User: Which surface of the Thaicobrin-like protein does this minibinder cover?

Target: MIALTEALRKFQVDVTLDPDTAPPRLVLSPEGDGGRGEDTRQPVPDSPKRFDASRCVLGREGFSAGRHYWEGAVEAGDAWAVGVARESVRRKGRVNVNPEEGIWAVGQCGAQTLALTSPKIPLSLAGRPRAIGVYLDCDGGRVAFFAPENEAPLFTFPPGSIPGESIHPLLCLGRGARFRPRPCPAGDATEA

Starting binder: PPMTREEKIHEVRRVPGLSIAFFLLINDATPEEEAEIRELKEFVAEARALRARYAARRAREAQ

This is the structural model for those sequences.
Amino acid sequence: MIALTEALRKFQVDVTLDPDTAPPRLVLSPEGDGGRGEDTRQPVPDSPKRFDASRCVLGREGFSAGRHYWEGAVEAGDAWAVGVARESVRRKGRVNVNPEEGIWAVGQCGAQTLALTSPKIPLSLAGRPRAIGVYLDCDGGRVAFFAPENEAPLFTFPPGSIPGESIHPLLCLGRGARFRPRPCPAGDATEA
Amino acid sequence: PPMTREEKIHEVRRVPGLSIAFFLLINDATPEEEAEIRELKEFVAEARALRARYAARRAREAQ
């Protein structure tokens, strides 16, 4: 049995959030290992990389080859998205979270977990996921999502969905949502 | 003209596809949009409470 997410964890990477992309209504932990959505705007400098009207942030590291896996814990909130985005994703203005914008994600809206396709697809789950695993295969152009607590797949975008450019982790956090990427076990890529 | 209670209940049932609600929750909303979201959430909560009381009454009556 087993080991669905255990098999994926050999591709696991540490994800830290990039404060240079964080919008005024997201607060990141100082280490980049967590974030929360706020209503109060933080005094951040404007820059071309920074989201301004979307509550979205990118992971610091982008990937253009190979297979990568990461998990994050949903610690609070009723509105959030977790996935990946192309590096060229639009930063300014309000963003639709969908593949046409260069975003591939699952999310939560109230009690409903969603695949963030066009149109969005409700996912039938036993309960809200408390963690999301994200698998990115840059070579096959694939991304898949898992509920690691249940060893259960959640959703897979069709093969060839992801472009060949650098792909970053993406989080979108509504008011009161909190999310924390889980560190890799045992001094993995972070030691390099 | 201002909406009646029944028109508000009907509008809540038509309102927002999960896509629209999600968009407004993960993007900056205007003050008008924020007020509309609050009003709709209140109506949905009211409707759910009414359905729950009605379902509980029907269950007791069936015994």

Advisor: Its first helix lies across target strands bearing Ala79, Trp80 and Cys109. The following loop and second helix meet positively charged target loops carrying Arg25, Arg41 and Arg94. All structures and binding effects here are predictions, not experimental findings.

User: Binder Asp28 forms salt bridges with target Arg25 and Arg41, while Glu34 grazes target Arg175. Does histidine in place of Asp28, with aspartate in place of Glu34, raise binding?

Advisor: It doesn't; predicted binding falls. The variant has no reliable modelled position, but losing negative charge beside the arginines may contribute.

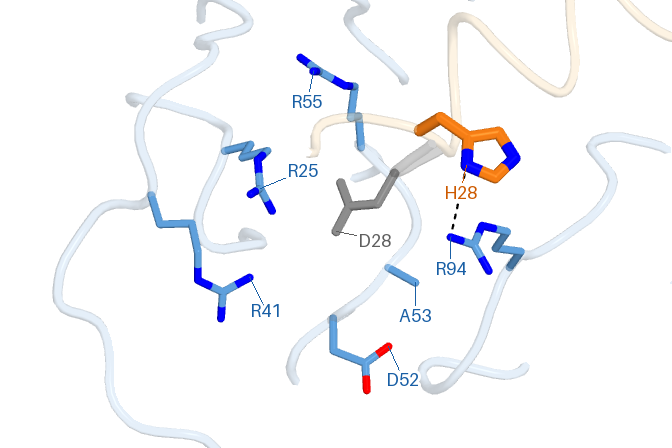
Histidine in place of Asp28 near target Arg25 and Arg41, with the old side chain gray, the new orange and target residues blue. Here and below, any dashes link polar atoms that lie close in one sampled model; only those that persist from model to model count as bonds in the text.

User: Binder Phe23 rests against target Arg94, Val95 and Asn96, and Leu24 brushes that arginine. Tag glutamine in place of Phe23 plus aspartate in place of Leu24: better, worse or tie.

Advisor: Worse, by prediction. The new contacts are uncertain, though glutamine may cover this target loop less well than a broad ring.

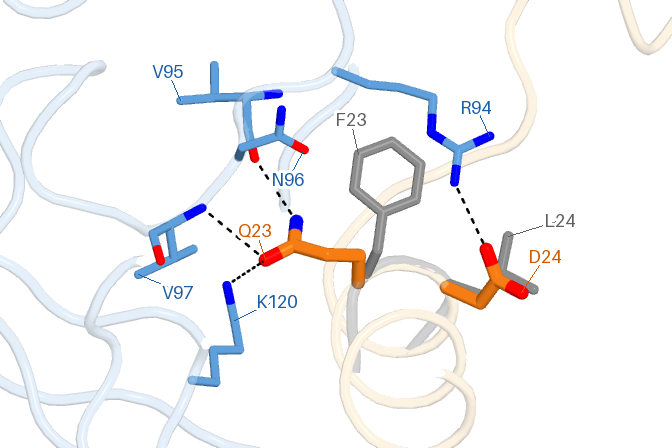
Glutamine in place of Phe23 and aspartate in place of Leu24, near target Arg94, Val95 and Asn96.

User: Binder Ile26 touches target Ala79, Val97 and Cys172 and shares a backbone hydrogen bond with Arg55. Binder Glu33 pairs with target Arg94. Can I order valine in place of Ile26 and serine in place of Glu33 without losing binding?

Advisor: No, binding is expected to drop sharply. No dependable arrangement emerges; reduced hydrophobic bulk, a lost salt bridge or both could be responsible.

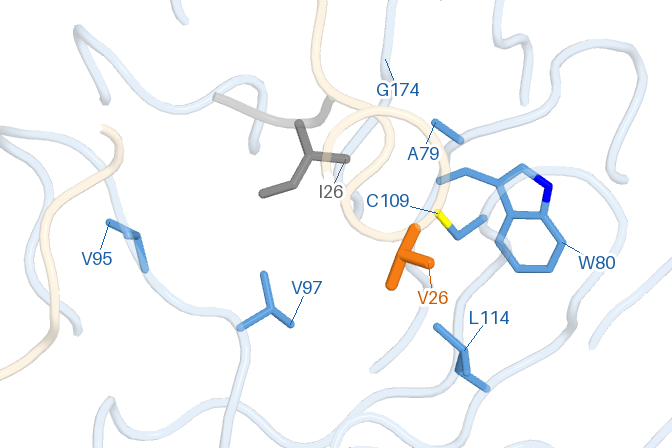
Valine in place of Ile26, overlaid on the earlier pose near target Ala79 and Val97.

User: Binder Arg14 and Arg38 make no lasting target contact. Does tyrosine in place of Arg14, with glutamate in place of Arg38, raise binding?

Advisor: It does, by a large predicted margin. Tyr14 hydrogen-bonds to target Gln112 and lies against it and Pro122, while Glu38 stays off the interface. Binder Arg48 also reaches target Ala111. The ring plausibly extends the covered surface, though neither substitution is tested alone. Both carry forward in the best design so far.

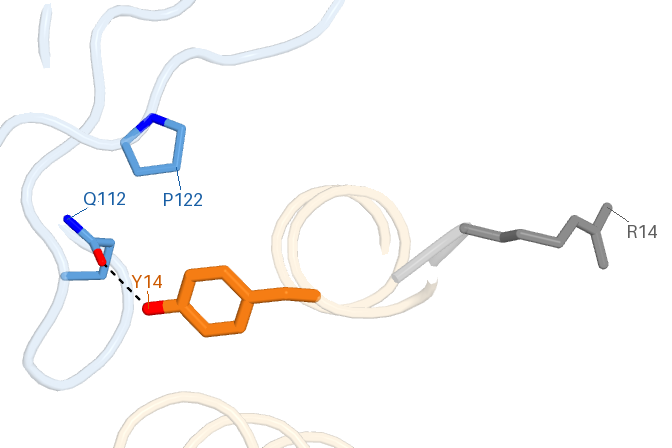
Tyrosine in place of Arg14 beside target Gln112 and Pro122, with the old binder overlaid on the new pose.

User: Binder Leu18 touches target Cys109 and Gln112, and Asp28 retains its salt bridges. How would you tag tyrosine in place of Leu18 with glycine in place of Asp28?

Advisor: Far worse than the best design so far, as modelled. Tyr18 meets target Gln112, Leu114 and Pro122, apparently displacing binder Tyr14, which loses its contacts. Gly28 only skims target Arg94, giving up the salt bridges and a backbone bond to target Ala53, perhaps because the loop loosens.

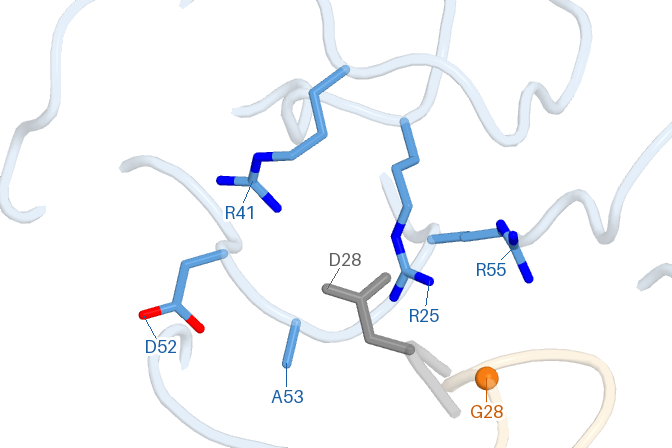
Glycine in place of Asp28, near target Arg25, Arg41 and Ala53.

User: Binder Phe22 nestles among target Trp80, Val97, Gln108, Cys109 and Leu116, and Asp28 pairs with the target arginines. Is lysine in place of Phe22 with arginine in place of Asp28 safe to order?

Advisor: No, a large loss of binding is predicted, with no trustworthy placement. Positive charge probably suits neither the largely hydrophobic patch nor the arginine cluster.

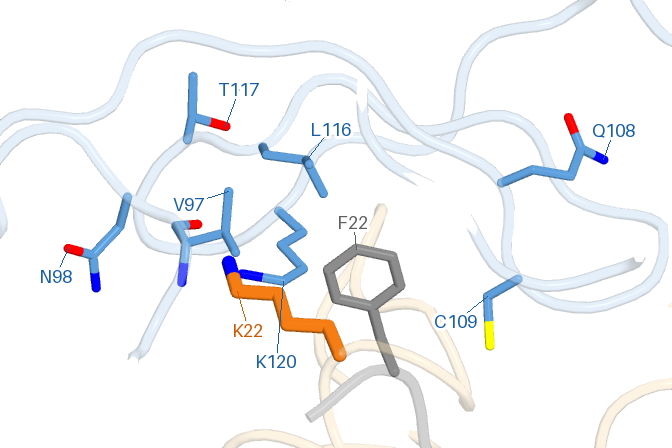
Lysine in place of Phe22, overlaid on the earlier pose near target Val97, Cys109 and Leu116.

User: Binder Tyr14 contacts target Gln112 and Pro122, and Asp28 bridges target Arg25 and Arg41. Does glutamine in place of Tyr14, with isoleucine in place of Asp28, raise binding?

Advisor: It doesn't; computed binding falls steeply. The geometry is unresolved, but giving up the ring and the charge together may weaken both ends of the interface.

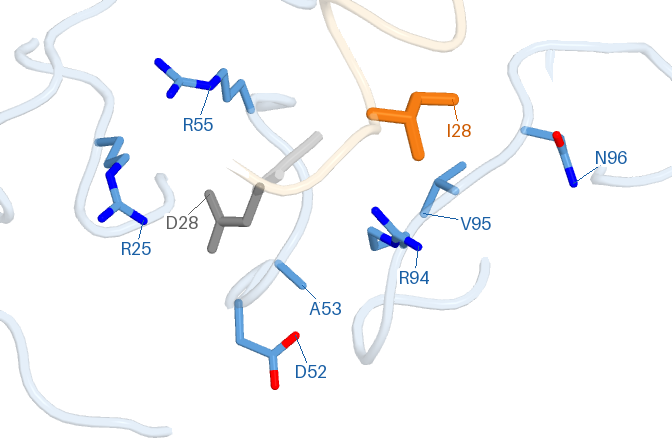
Isoleucine in place of Asp28, overlaid on the earlier pose near target Arg25, Ala53 and Arg94.

User: Binder Val15 touches target Pro122, and Glu34 now forms a salt bridge with target Arg175. Is glutamate in place of Val15 plus aspartate in place of Glu34 better, worse or a tie?

Advisor: Much worse, in the prediction. Glu15 meets target Pro119 and bonds to the backbone of Lys120, but binder Tyr14 stops packing against target Gln112. Asp34 loses the salt bridge, probably because it is too short.

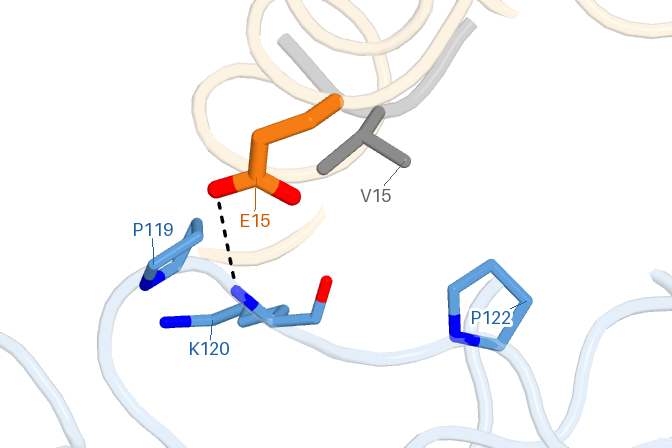
Glutamate in place of Val15, beside target Pro119, Lys120 and Pro122.

User: Binder Ser19 touches target Lys120, and Glu33 pairs with target Arg94. Can I order asparagine in place of Ser19 and aspartate in place of Glu33 without worry?

Advisor: No, predicted binding drops a long way. Both new residues keep those partners, so their own contacts don't explain it. Binder Tyr14 loses target Gln112, and Leu18 loses target Cys109, suggesting that the helix shifts.

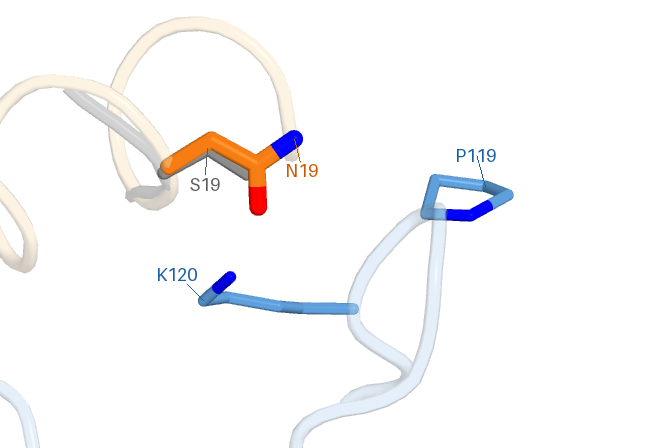
Asparagine in place of Ser19, beside target Pro119 and Lys120.

User: Binder Tyr14 lies on target Gln112 and Pro122, and Phe23 on target Arg94 through Asn96. Does arginine in place of Tyr14, with asparagine in place of Phe23, raise binding?

Advisor: It doesn't; modelled binding is far weaker. How this variant sits is unclear, but removing both rings likely sacrifices considerable packing.

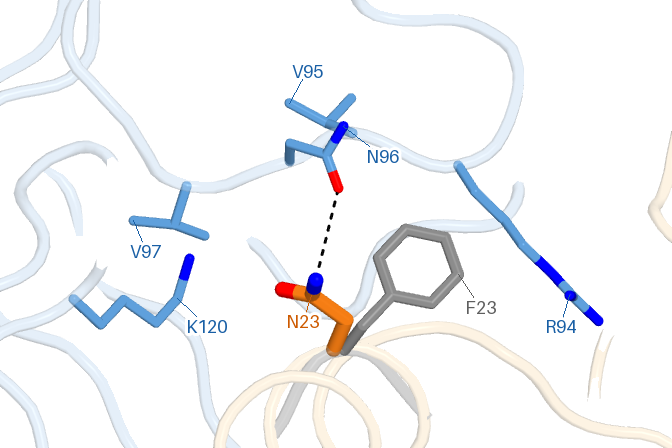
Asparagine in place of Phe23, near target Arg94, Val95 and Asn96.

User: Binder Ile26 touches target Ala79 and Cys172 and bonds to the backbone of Arg55, while binder Glu38 has no stable target partner. Tag methionine in place of Ile26 with alanine in place of Glu38.

Advisor: Worse, as computed. Met26 keeps those contacts and adds target Trp80, and Ala38 stays clear of the target. The contacts offer no explanation for the decline.

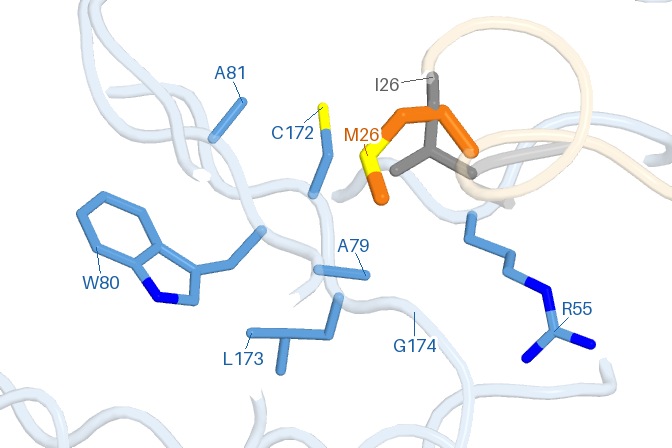
Methionine in place of Ile26, among target Ala79, Trp80 and Cys172.

User: Binder Ile20 makes no consistent target contact, and Ala21 only just reaches target Cys109. Can I order arginine in place of Ile20 and leucine in place of Ala21 without losing binding?

Advisor: Yes, binding is predicted to improve. Leu21 settles against Cys109, while Arg20 finds no target partner. Binder Phe22 gains target Ala79, and target Asp78 now touches binder Leu25 and forms a salt bridge with binder Lys41. Leucine may fill space that alanine leaves open, though the substitutions' effects can't be separated. This becomes the best design so far.

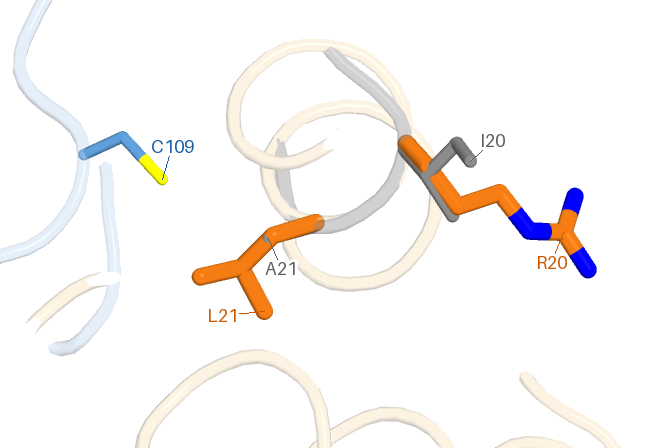
Leucine in place of Ala21 and arginine in place of Ile20, with target Cys109.

User: Binder Tyr14 still meets target Gln112 and Pro122, and Asp28 the target arginines and Ala53. Does arginine in place of Tyr14, with alanine in place of Asp28, raise binding?

Advisor: It doesn't; it lowers predicted binding. Arg14 has no lasting hold on the target, and Ala28 loses the salt bridges. It keeps backbone hydrogen bonds to target Ala53 and Arg94, which may limit the damage.

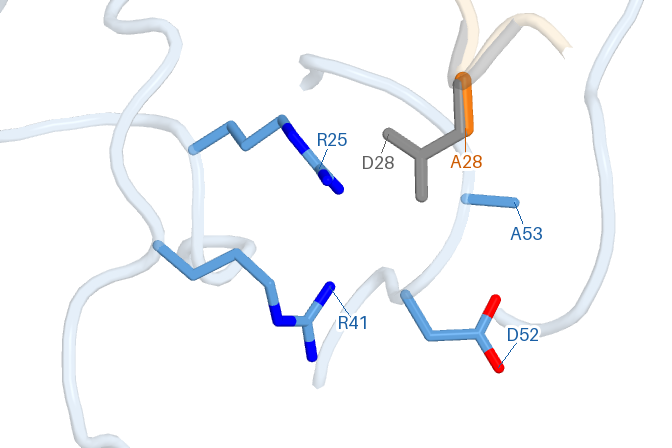
Alanine in place of Asp28, near target Arg25, Arg41 and Ala53.

User: Binder Ser19 touches target Lys120, and Lys41 pairs with target Asp78. Which tag fits glutamate in place of Ser19 with asparagine in place of Lys41?

Advisor: A predicted tie, so neither carries forward. Glu19 lies against target Pro119 and Lys120 and bonds to the latter's backbone, while Asn41 loses the salt bridge. Gain and loss may cancel, or both may be small.

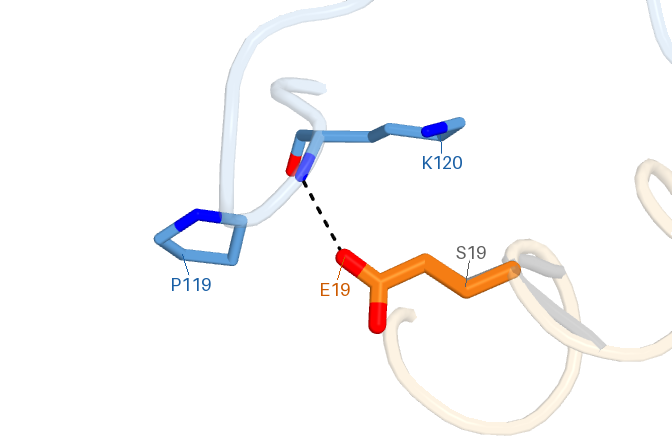
Glutamate in place of Ser19, beside target Pro119 and Lys120.

User: Binder Phe23 covers target Arg94 through Asn96, and Asp28 bridges target Arg25 and Arg41. Can I safely order tryptophan in place of Phe23 with leucine in place of Asp28?

Advisor: Yes, binding is expected to hold about steady, leaving the best design so far unchanged. Trp23 hydrogen-bonds to target Asn96 and the backbone of Val95. Leu28 loses the salt bridges but keeps its backbone bonds and rests against target Arg25 and Ala53. The new contacts may compensate, so the charge seems dispensable in this combination.

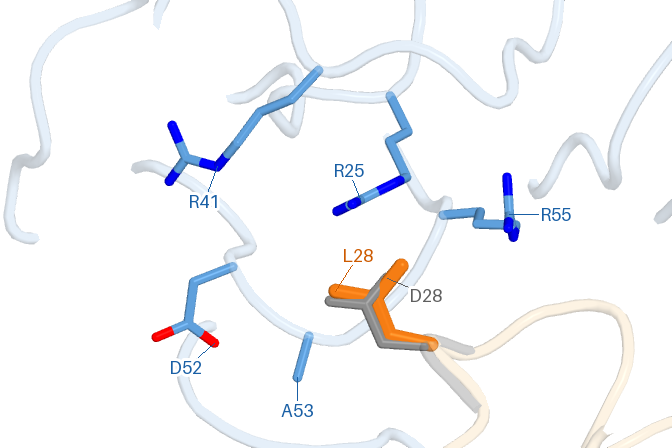
Leucine in place of Asp28, near target Arg25, Arg41 and Ala53.

User: Which design ranks highest overall?

Advisor: The one carrying Tyr14, Arg20, Leu21 and Glu38, predicted to bind far better than the start: PPMTREEKIHEVRYVPGLSRLFFLLINDATPEEEAEIEELKEFVAEARALRARYAARRAREAQ

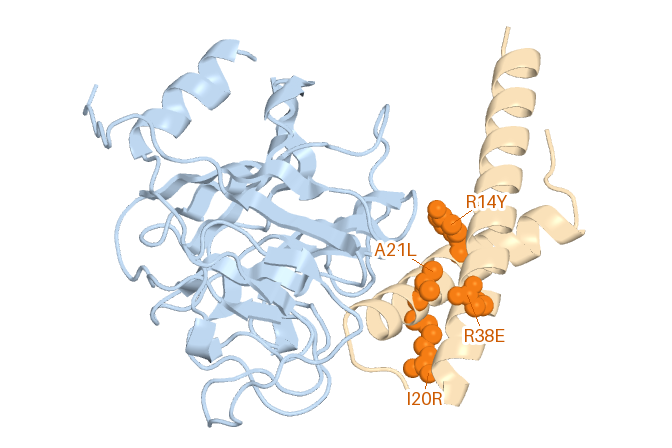
The final complex, with the target pale blue, the binder pale orange and side chains that differ from the start as orange spheres.

User: What does this target want from a binder?

Advisor: The predictions favor a hydrophobic face on the binder's first helix: Phe22 in the patch around target Trp80, leucines at 18 and 21 against target Cys109, and Ile26 by target Cys172. At the edges, they favor tyrosine at 14 against target Gln112 and Pro122, and an aromatic ring at 23.

In the binder's loop, position 28 does best with its backbone bonds intact and aspartate facing the target arginines, although leucine ties when paired with Trp23. On the second helix, full-length glutamates at 33 and 34 suit target Arg94 and Arg175.

The predictions discourage replacing the rings with polar side chains, crowding Tyr14 with a ring at 18, shortening those glutamates, or putting glycine or arginine at 28. Because the substitutions all come in pairs, each preference for a single position remains an inference.